# An antibody Fv against a cupin from Armatimonadota

The starting design was an antibody Fv lying across strands and loops of its target, a cupin from Armatimonadota. All structures and binding effects described here came from computation rather than measurement.

Target sequence: MDAKAYCWTDVEEDSPIALLTRRKIQGEQILLANVRLTEGCHVALHQHVSEQMAILVTGHVRWTIGADGDPAQYQLEMRGGEVLHLPSLIWHGVDALADTHFIDVLSPPGAMGVDSQKS

Starting design: VH: EVQLVESGGGLVQPGGSLRLSCAASGFSLNNSQIHWVRQAPGKGLEWVAYIATDGGLTYYADSVKGRFTISADTSKNTAYLQMNSLRAEDTAVYYCARVGFGGPETGGPDYYWGQGTLVTVSS VL: DIQMTQSPSSLSASVGDRVTITCRASQSIDSLLAWYQQKPGKAPKLLIYSANKLQSGVPSRFSGSRSGTDFTLTISSLQPEDFATYYCQQEHRFPFTFGQGTKVEIK

In silico complex, binder last:
Amino acid sequence: MDAKAYCWTDVEEDSPIALLTRRKIQGEQILLANVRLTEGCHVALHQHVSEQMAILVTGHVRWTIGADGDPAQYQLEMRGGEVLHLPSLIWHGVDALADTHFIDVLSPPGAMGVDSQKS
Amino acid sequence: EVQLVESGGGLVQPGGSLRLSCAASGFSLNNSQIHWVRQAPGKGLEWVAYIATDGGLTYYADSVKGRFTISADTSKNTAYLQMNSLRAEDTAVYYCARVGFGGPETGGPDYYWGQGTLVTVSS
Amino acid sequence: DIQMTQSPSSLSASVGDRVTITCRASQSIDSLLAWYQQKPGKAPKLLIYSANKLQSGVPSRFSGSRSGTDFTLTISSLQPEDFATYYCQQEHRFPFTFGQGTKVEIK
């Protein structure tokens, strides 16, 4: 198990949903994803076991936090420079209100919410 | 089974109006993204409009902005395309499609298309 | 708007032939390109998403590739059910735009 350096442009890009591209680097305990959303991208409500740090590098989004139909559900807006901590299994979704660049950190590695959008 | 069924097409004079319906069954339009795509007879596909039902976001092709309005009534599980100030170049088969997103409620394929409804704009 | 220039507009081929269809985007769309197949009187059917990912239930003779803003759909060995019109569509930015279509006909 050696240290490995990456360049994002050498990492495979995929597009699990329209308006969204990502590149992933997976370690043993951490998944790092470089994600770009164009304006209007909608990631529907989902949950996952992995704890997530959503680092908003640039852009503008509106998060929906909480399960559908839950009276405690709420929304919050974020702009570049802000970070959202998503605990394990918290329901969340996001709308890109402008072109947006995230770096997402998930621990442990696992499926991201955008992967469930295709099934 | 998942289905999208378009209705409301027909013959209309230039300047007239029509409302197209896209009735969904087998999944909920809550948390859904619906597109309208049209195809003029013997021509290619043209994207027309989009709605994200749970975010309220709408987008339109330049050729229809200000004349067409996409909407959804989740209580009736139906999306709509209100078409005003119709022109001869709007003559096409109109498809509704659920493209690019699956929700927790559907469990099905991300891409469903209806069979289309014909709109003819002719004097 | 992002224009998708698709070529050729039509081609004739025999069963078993290798068929290649190309699309060029007028600006970067990353890998946000889909390929559709359409038969007369039917709605389009998704073949390829994310430039090179095969949709579930689509035969492996279909493949997609990307080089910069140039995208290619390849049918490695044409089958009788593959005679249809093919469209590319960019999904990078609204408005989503289609190529003009390529009709694949029996030789």
């Amino acid at each position: 198990m050696d240290a490995k350096a990456y360049c994002w442009t050498d990492v495979e890009e995929d597009s699990p949903i329209a308006l969204l591209t990502r590149r992933k680097i997976q370690g043993e305990q951490i998944l790092l994803a470089n994600v770009r959303l164009t304006e209007g991208c909608h990631v529907a409500l989902h949950q996952h076991v992995s704890e997530q740090m959503a680092i908003l590098v640039t852009g503008h989004v509106r998060w929906t936090i909480g399960a559908d139909g839950d009276p405690a559900q709420y929304q919050l807006e974020m702009r570049g420079g802000e970070v959202l901590h998503l605990p394990s299994l918290i329901w969340h979704g996001v709308d890109a209100l402008a072109d947006t660049h995230f770096i997402d950190v998930l621990s442990p590695p696992g499926a991201m919410g955008v992967d469930s959008q295709k099934s | 089974e998942v289905q999208l069924v378009e209705s409301g097409g027909g013959l209309v004079q230039p300047g007239g109006s029509l409302r197209l319906s896209c009735a969904a069954s087998g999944f909920s339009l809550n948390n859904s993204q619906i597109h309208w795509v049209r195809q003029a007879p013997g021509k290619g596909l043209e994207w027309v409009a989009y709605i994200a039902t749970d975010g309220g976001l709408t987008y339109y092709a330049d050729s229809v902005k200000g004349r067409f309005t996409i909407s959804a009534d989740t209580s009736k599980n139906t999306a709509y395309l209100q078409m005003n100030s119709l022109r001869a170049e709007d003559t096409a088969v109109y498809y509704c499609a659920r493209v690019g997103f699956g929700g927790p409620e559907t469990g099905g394929p991300d891409y469903y298309w209806g069979q289309g409804t014909l709109v003819t704009v002719s004097s | 708007d992002i224009q998708m220039t698709q070529s050729p507009s039509s081609l004739s081929a025999s069963v078993g032939d290798r068929v290649t269809i190309t699309c060029r985007a007028s600006q970067s769309i990353d890998s946000l390109l889909a390929w559709y197949q359409q038969k007369p009187g039917k709605a389009p059917k998704l073949l390829i998403y994310s430039a090179n990912k095969l949709q579930s239930g689509v035969p492996s003779r279909f493949s997609g590739s990307r080089s910069g803003t140039d995208f290619t759909l390849t049918i490695s060995s044409l089958q009788p059910e593959d005679f249809a019109t093919y469209y590319c569509q960019q999904e990078h930015r609204f408005p989503f735009t289609f190529g003009q279509g390529t009709k694949v006909e029996i030789k």

Residues are numbered sequentially along each chain, not by an antibody convention. The heavy-chain loops gathered around the target's His42 and reached its Glu39, Arg62 and Asp95. The light-chain loops covered the target from Glu13 to Thr21 and also met its Thr38 and Asp99. This Fv was the first working design.

## 1. Light-chain serine 50 to alanine

Ser50, in CDR-L2, rested on the target's Ser15 and hydrogen-bonded to its backbone. The alanine variant matched the working design in predicted binding and was not adopted. Alanine kept the packing without the bond, suggesting that the hydroxyl contributed little.

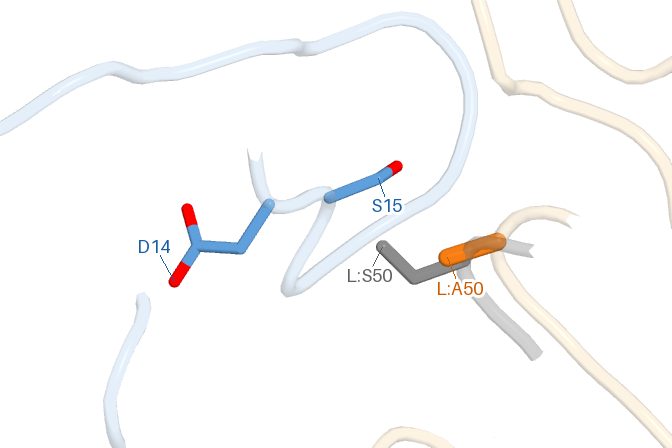
Light-chain serine 50 to alanine beside target Asp14 and Ser15, with the old side chain gray, the new one orange and target residues blue. In every panel, a dashed line is a polar contact in that particular model; the text goes by what most predictions agree on, which may be fewer bonds.

## 2. Light-chain serine 31 to arginine

Ser31, in CDR-L1, hydrogen-bonded to the target's Glu13 and Ser15. Modelled binding worsened, and serine stayed. Arginine lay against Glu13 and bonded to its backbone, but formed no salt bridge and lost the Ser15 bond. A short polar side chain probably suited this loop better.

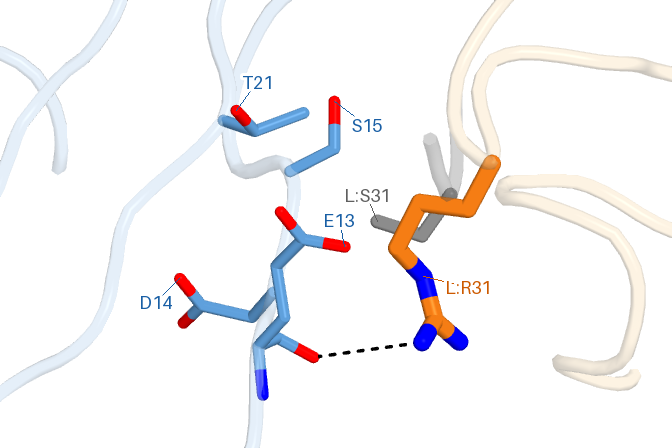
Light-chain serine 31 to arginine near target Glu13, Asp14, Ser15 and Thr21.

## 3. Heavy-chain glycine 55 to methionine

Gly55, in CDR-H2, made a backbone hydrogen bond to the target's Arg62. Predicted affinity after the swap was greatly reduced, and it was discarded. The complex could not be modelled reliably; the loop may have needed glycine's small size or backbone freedom.

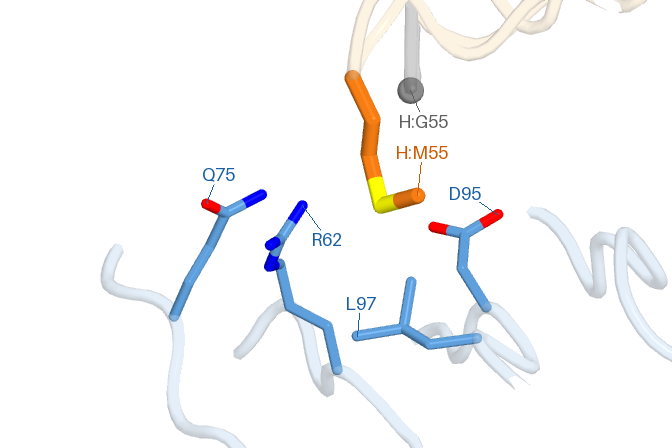
Heavy-chain glycine 55 to methionine near target Arg62, Gln75, Asp95 and Leu97.

## 4. Heavy-chain glycine 102 to leucine, light-chain arginine 93 to phenylalanine and phenylalanine 96 to serine

Gly102, in CDR-H3, grazed the target's C-terminal tail. In CDR-L3, Arg93 packed against target Thr38 and formed a salt bridge with Asp99, while Phe96 covered target Ala18 and Leu19. The binder was predicted to bind far worse, and the swaps were dropped. No dependable pose emerged. Removing a charge pair and an aromatic contact was plausibly costly, but no swap was tested alone.

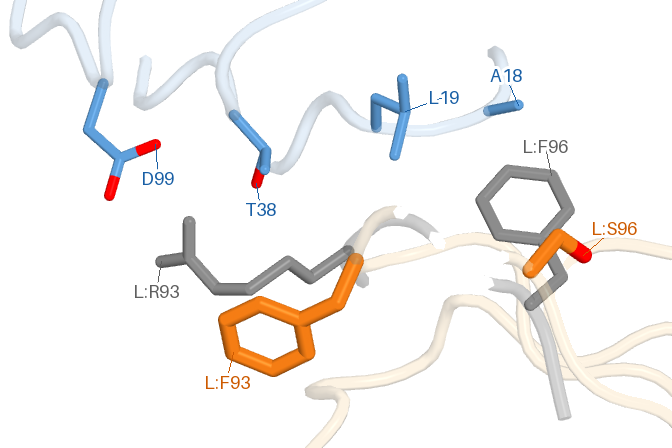
Light-chain arginine 93 to phenylalanine and phenylalanine 96 to serine, with target Ala18, Leu19, Thr38 and Asp99.

## 5. Heavy-chain glycine 102 to alanine and glycine 108 to serine, light-chain aspartate 30 to isoleucine

Both CDR-H3 glycines brushed the target's tail. Asp30, in CDR-L1, touched target Thr21 and the like-charged Glu13. This variant fell far short of the working design in computed binding and was set aside. Its placement was uncertain. The glycines may have allowed a necessary loop shape, though the isoleucine could also have been responsible.

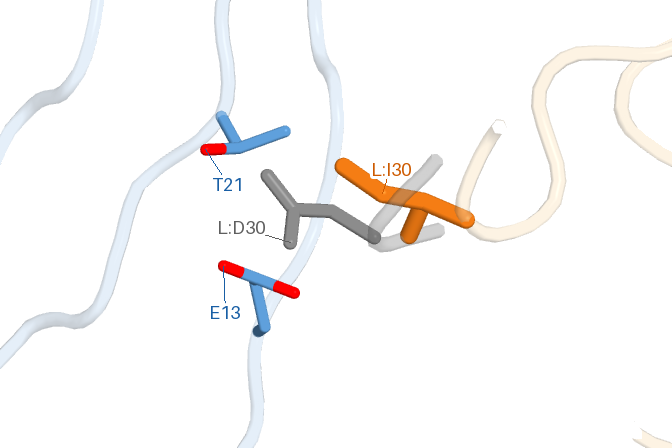
Light-chain aspartate 30 to isoleucine near target Glu13 and Thr21.

## 6. Heavy-chain aspartate 54 to serine

Asp54, in CDR-H2, hydrogen-bonded to the target's His42. Predicted binding improved, and this variant became the working design. Serine bonded to target Asp95 instead. A neutral hydroxyl can donate a hydrogen bond to a carboxylate that aspartate would repel, which probably explained the gain.

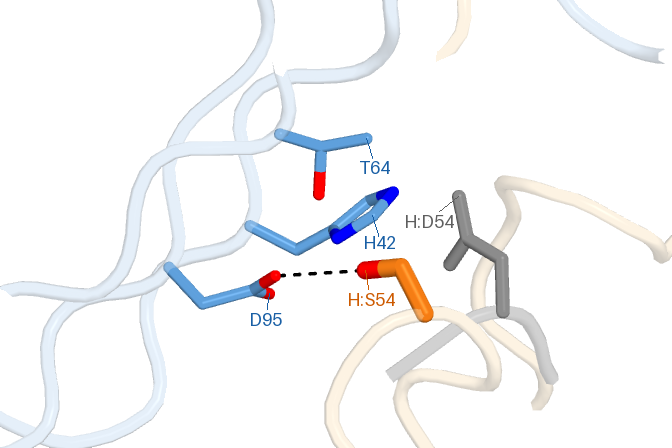
Heavy-chain aspartate 54 to serine among target His42, Thr64 and Asp95.

## 7. Heavy-chain serine 32 to aspartate and glycine 100 to arginine, light-chain leucine 32 to proline

Heavy-chain Ser32 and Gly100 only skimmed the target's His42 and Ile17, respectively. Light-chain Leu32 packed on target Ser15 and Ala18 through Thr21. Modelled affinity rose, and all three swaps were carried forward.

Asp32 remained marginal, Arg100 found no stable partner, and Pro32 kept only target Ser15 and Thr21. Heavy-chain Pro109 gained packing on target Ile17, but light-chain Ser31 lost its bond to target Ser15 and light-chain Arg66 its salt bridge to target Glu13. These contacts did not explain the improvement.

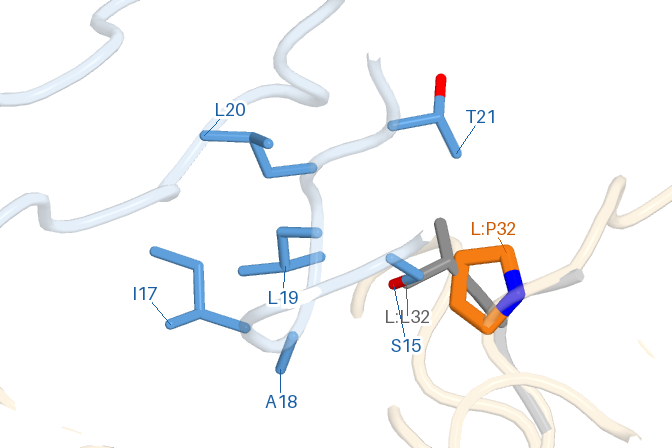
Light-chain leucine 32 to proline beside target Ser15 and Ile17 through Thr21.

## 8. Light-chain histidine 92 to lysine

His92, in CDR-L3, bonded through its backbone to the target's Thr38. With lysine, the binder was expected to bind better, and the swap was kept. The backbone bond persisted, while heavy-chain Pro109 lost contact with target Pro16 and Ile17. Positive charge might have suited this rather acidic surface, but no new contact showed it.

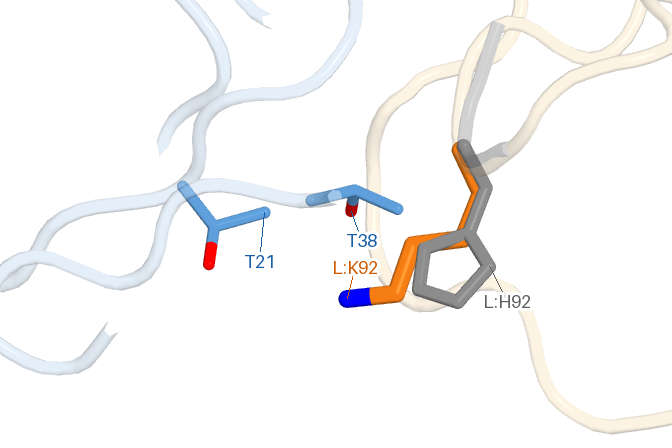
Light-chain histidine 92 to lysine near target Thr21 and Thr38.

## 9. Heavy-chain threonine 106 to serine

Thr106, in CDR-H3, had no lasting contact with the target. The variant was predicted to equal the working design, which stayed unchanged. Serine found no partner either, so the missing methyl group probably mattered little.

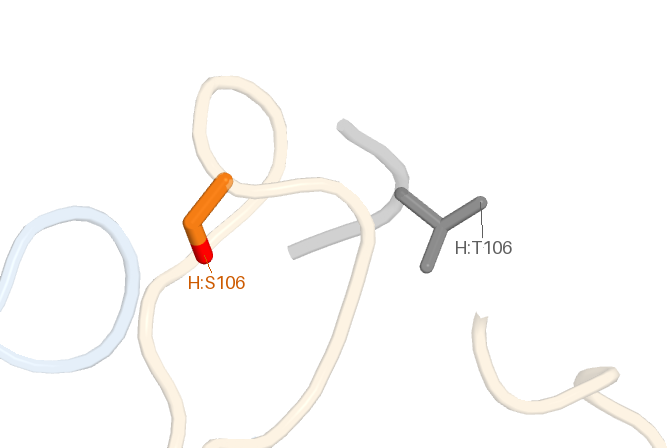
Heavy-chain threonine 106 to serine, with the old binder laid onto the new pose and no target residue close enough to draw.

## 10. Light-chain aspartate 30 to serine

Asp30 still sat near the negative charge of target Glu13. Computed binding held, and the swap was not retained. Serine hydrogen-bonded to Glu13, while heavy-chain Phe101 and Pro104 gained packing on target Val114 and Ser116, respectively. The apparent repulsion had perhaps cost little.

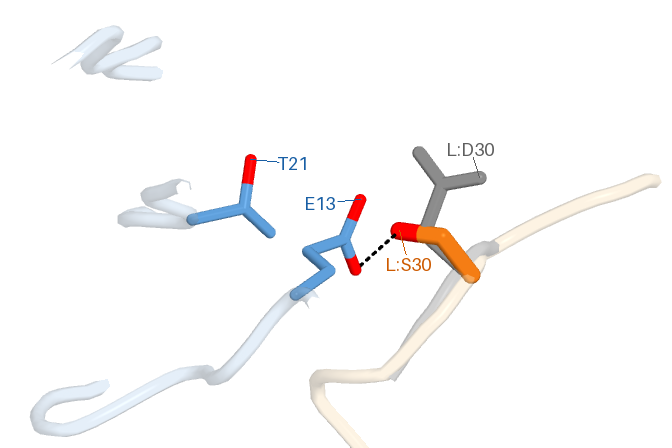
Light-chain aspartate 30 to serine beside target Glu13 and Thr21.

## 11. Light-chain proline 32 to asparagine

Pro32 rested on the target's Ser15 and Thr21. Predicted affinity was essentially unchanged, and proline remained. Asparagine hydrogen-bonded to Ser15, and light-chain Arg66 regained its salt bridge with target Glu13. These polar contacts may simply have offset the lost packing.

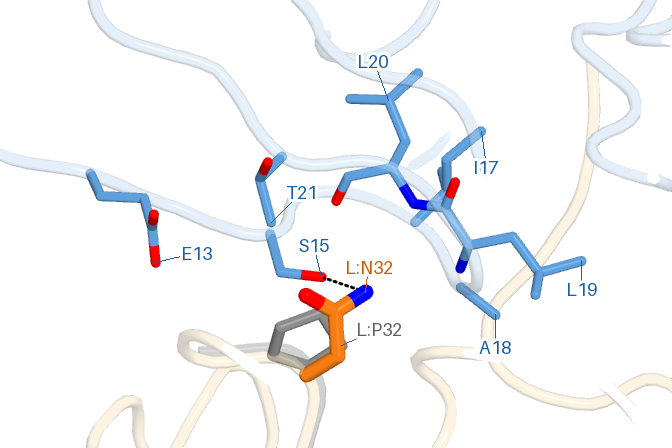
Light-chain proline 32 to asparagine with target Glu13, Ser15 and Ile17 through Thr21.

## 12. Heavy-chain asparagine 30 to serine, valine 99 to threonine and phenylalanine 101 to methionine

Asn30, in CDR-H1, lightly touched target Asp68. In CDR-H3, Val99 made no consistent contact and Phe101 packed on target Ala44. The binder ended up binding better in the model and became the working design.

Ser30 hydrogen-bonded to Asp68, while Thr99 still lacked a target partner. Met101 packed on target His42 and Ala44 and paired its backbone with that of Ala44, although heavy-chain Asn31 lost a backbone bond to His42. Flexible methionine may have let the loop settle closer, but the credit could not be divided among the swaps.

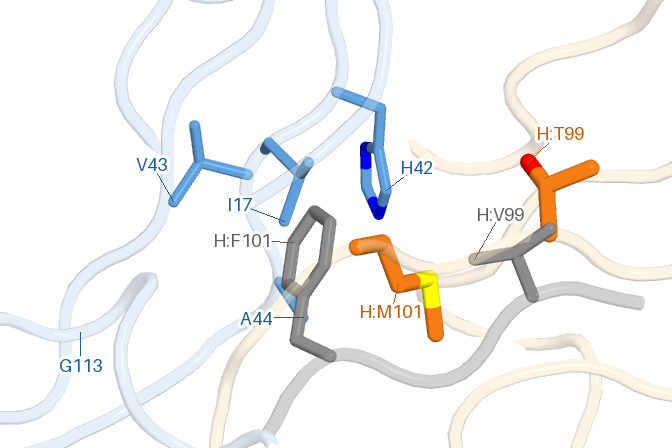
Heavy-chain phenylalanine 101 to methionine and valine 99 to threonine near target Ile17, His42, Val43, Ala44 and Gly113.

## 13. Light-chain serine 56 to tyrosine

Ser56, in CDR-L2, made no regular contact with the target. The variant drew level with the working design in predicted binding and was not taken up. Tyrosine just reached target Lys118, and heavy-chain Pro104 lost its packing on target His46. The ring was probably too peripheral to help.

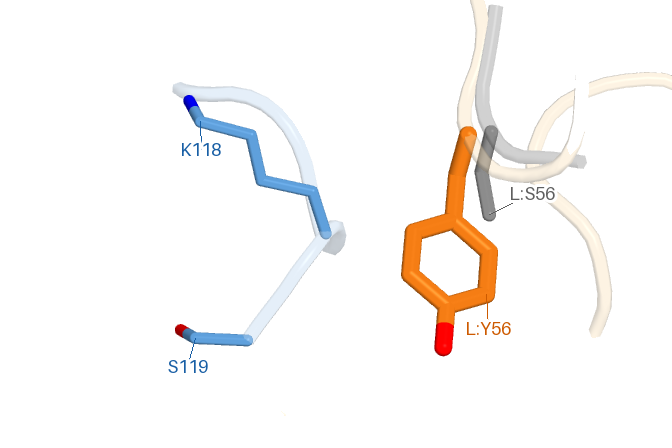
Light-chain serine 56 to tyrosine near target Lys118 and Ser119.

## 14. Heavy-chain asparagine 31 to phenylalanine and glycine 55 to arginine, light-chain lysine 92 to glutamine

Asn31, in CDR-H1, hydrogen-bonded to target His42 and the backbone of Leu45. Gly55 lay lightly against target Arg62 and Asp95, and Lys92 kept its backbone bond to target Thr38. Modelled binding worsened sharply, and the swaps were rejected.

Phe31 packed on target Leu45 and Asp68 but gave up asparagine's bonds. Arg55 bonded to target Gln75 yet pressed against the like-charged Arg62, while Gln92 preserved the Thr38 bond. Heavy-chain Ser54, Leu57 and Met101 also lost contacts. Arginine was a suspect, given the earlier result with methionine, but was not isolated.

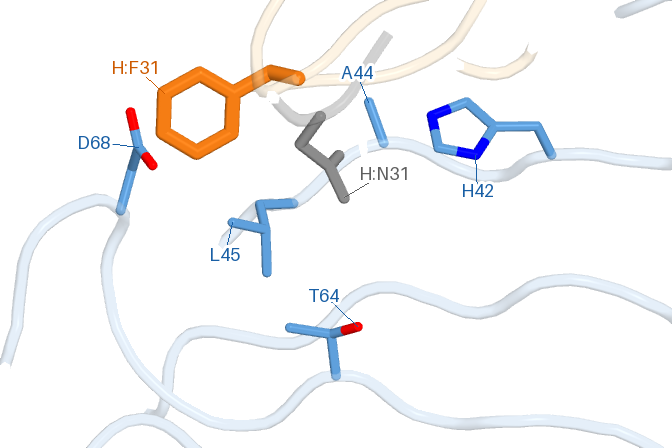
Heavy-chain asparagine 31 to phenylalanine among target His42, Ala44, Leu45, Thr64 and Asp68.

## What the target wanted from a binder

The best design was variant 12, which included the swaps from variants 6, 7 and 8. It had a confidently modelled interface and was predicted to bind far better than the start.

Final design: VH: EVQLVESGGGLVQPGGSLRLSCAASGFSLSNDQIHWVRQAPGKGLEWVAYIATSGGLTYYADSVKGRFTISADTSKNTAYLQMNSLRAEDTAVYYCARTRMGGPETGGPDYYWGQGTLVTVSS VL: DIQMTQSPSSLSASVGDRVTITCRASQSIDSPLAWYQQKPGKAPKLLIYSANKLQSGVPSRFSGSRSGTDFTLTISSLQPEDFATYYCQQEKRFPFTFGQGTKVEIK

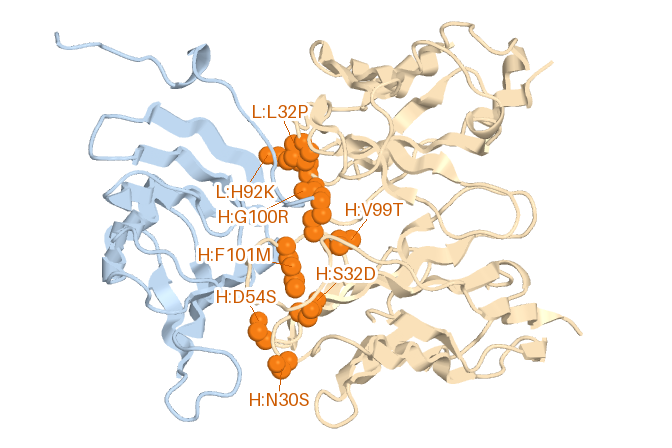
The final complex, with the target pale blue, the binder pale orange and side chains differing from the start as orange spheres.

On the heavy chain, the predictions favored a neutral hydroxyl at position 54, facing target Asp95, and glycine at 55. The best design also had small polar Ser30 and Asn31 bonding to target Asp68 and His42, and flexible, nonpolar Met101 against His42 and Ala44. Its Arg100 now reached target Pro16, Ile17 and Gln117, while Tyr59 held target Glu39. These assignments were less certain, since none was tested singly.

On the light chain, the predictions favored serine over arginine at 31, beside target Glu13, and lysine over histidine at 92. The modelled interface also rested on Arg93 opposite target Asp99 and on aromatic Phe94 and Phe96 over target Leu19. Light-chain positions 30, 32, 50 and 56 and heavy-chain 106 tolerated substitution, and extra polar contacts at the first two brought no predicted gain.

The predictions argued against long side chains at heavy-chain 55 and light-chain 31, and against an acid at heavy-chain 54. More tentatively, they discouraged replacing the CDR-H3 glycines at 102 and 108, or stripping CDR-L3 of its charge pair and aromatic packing.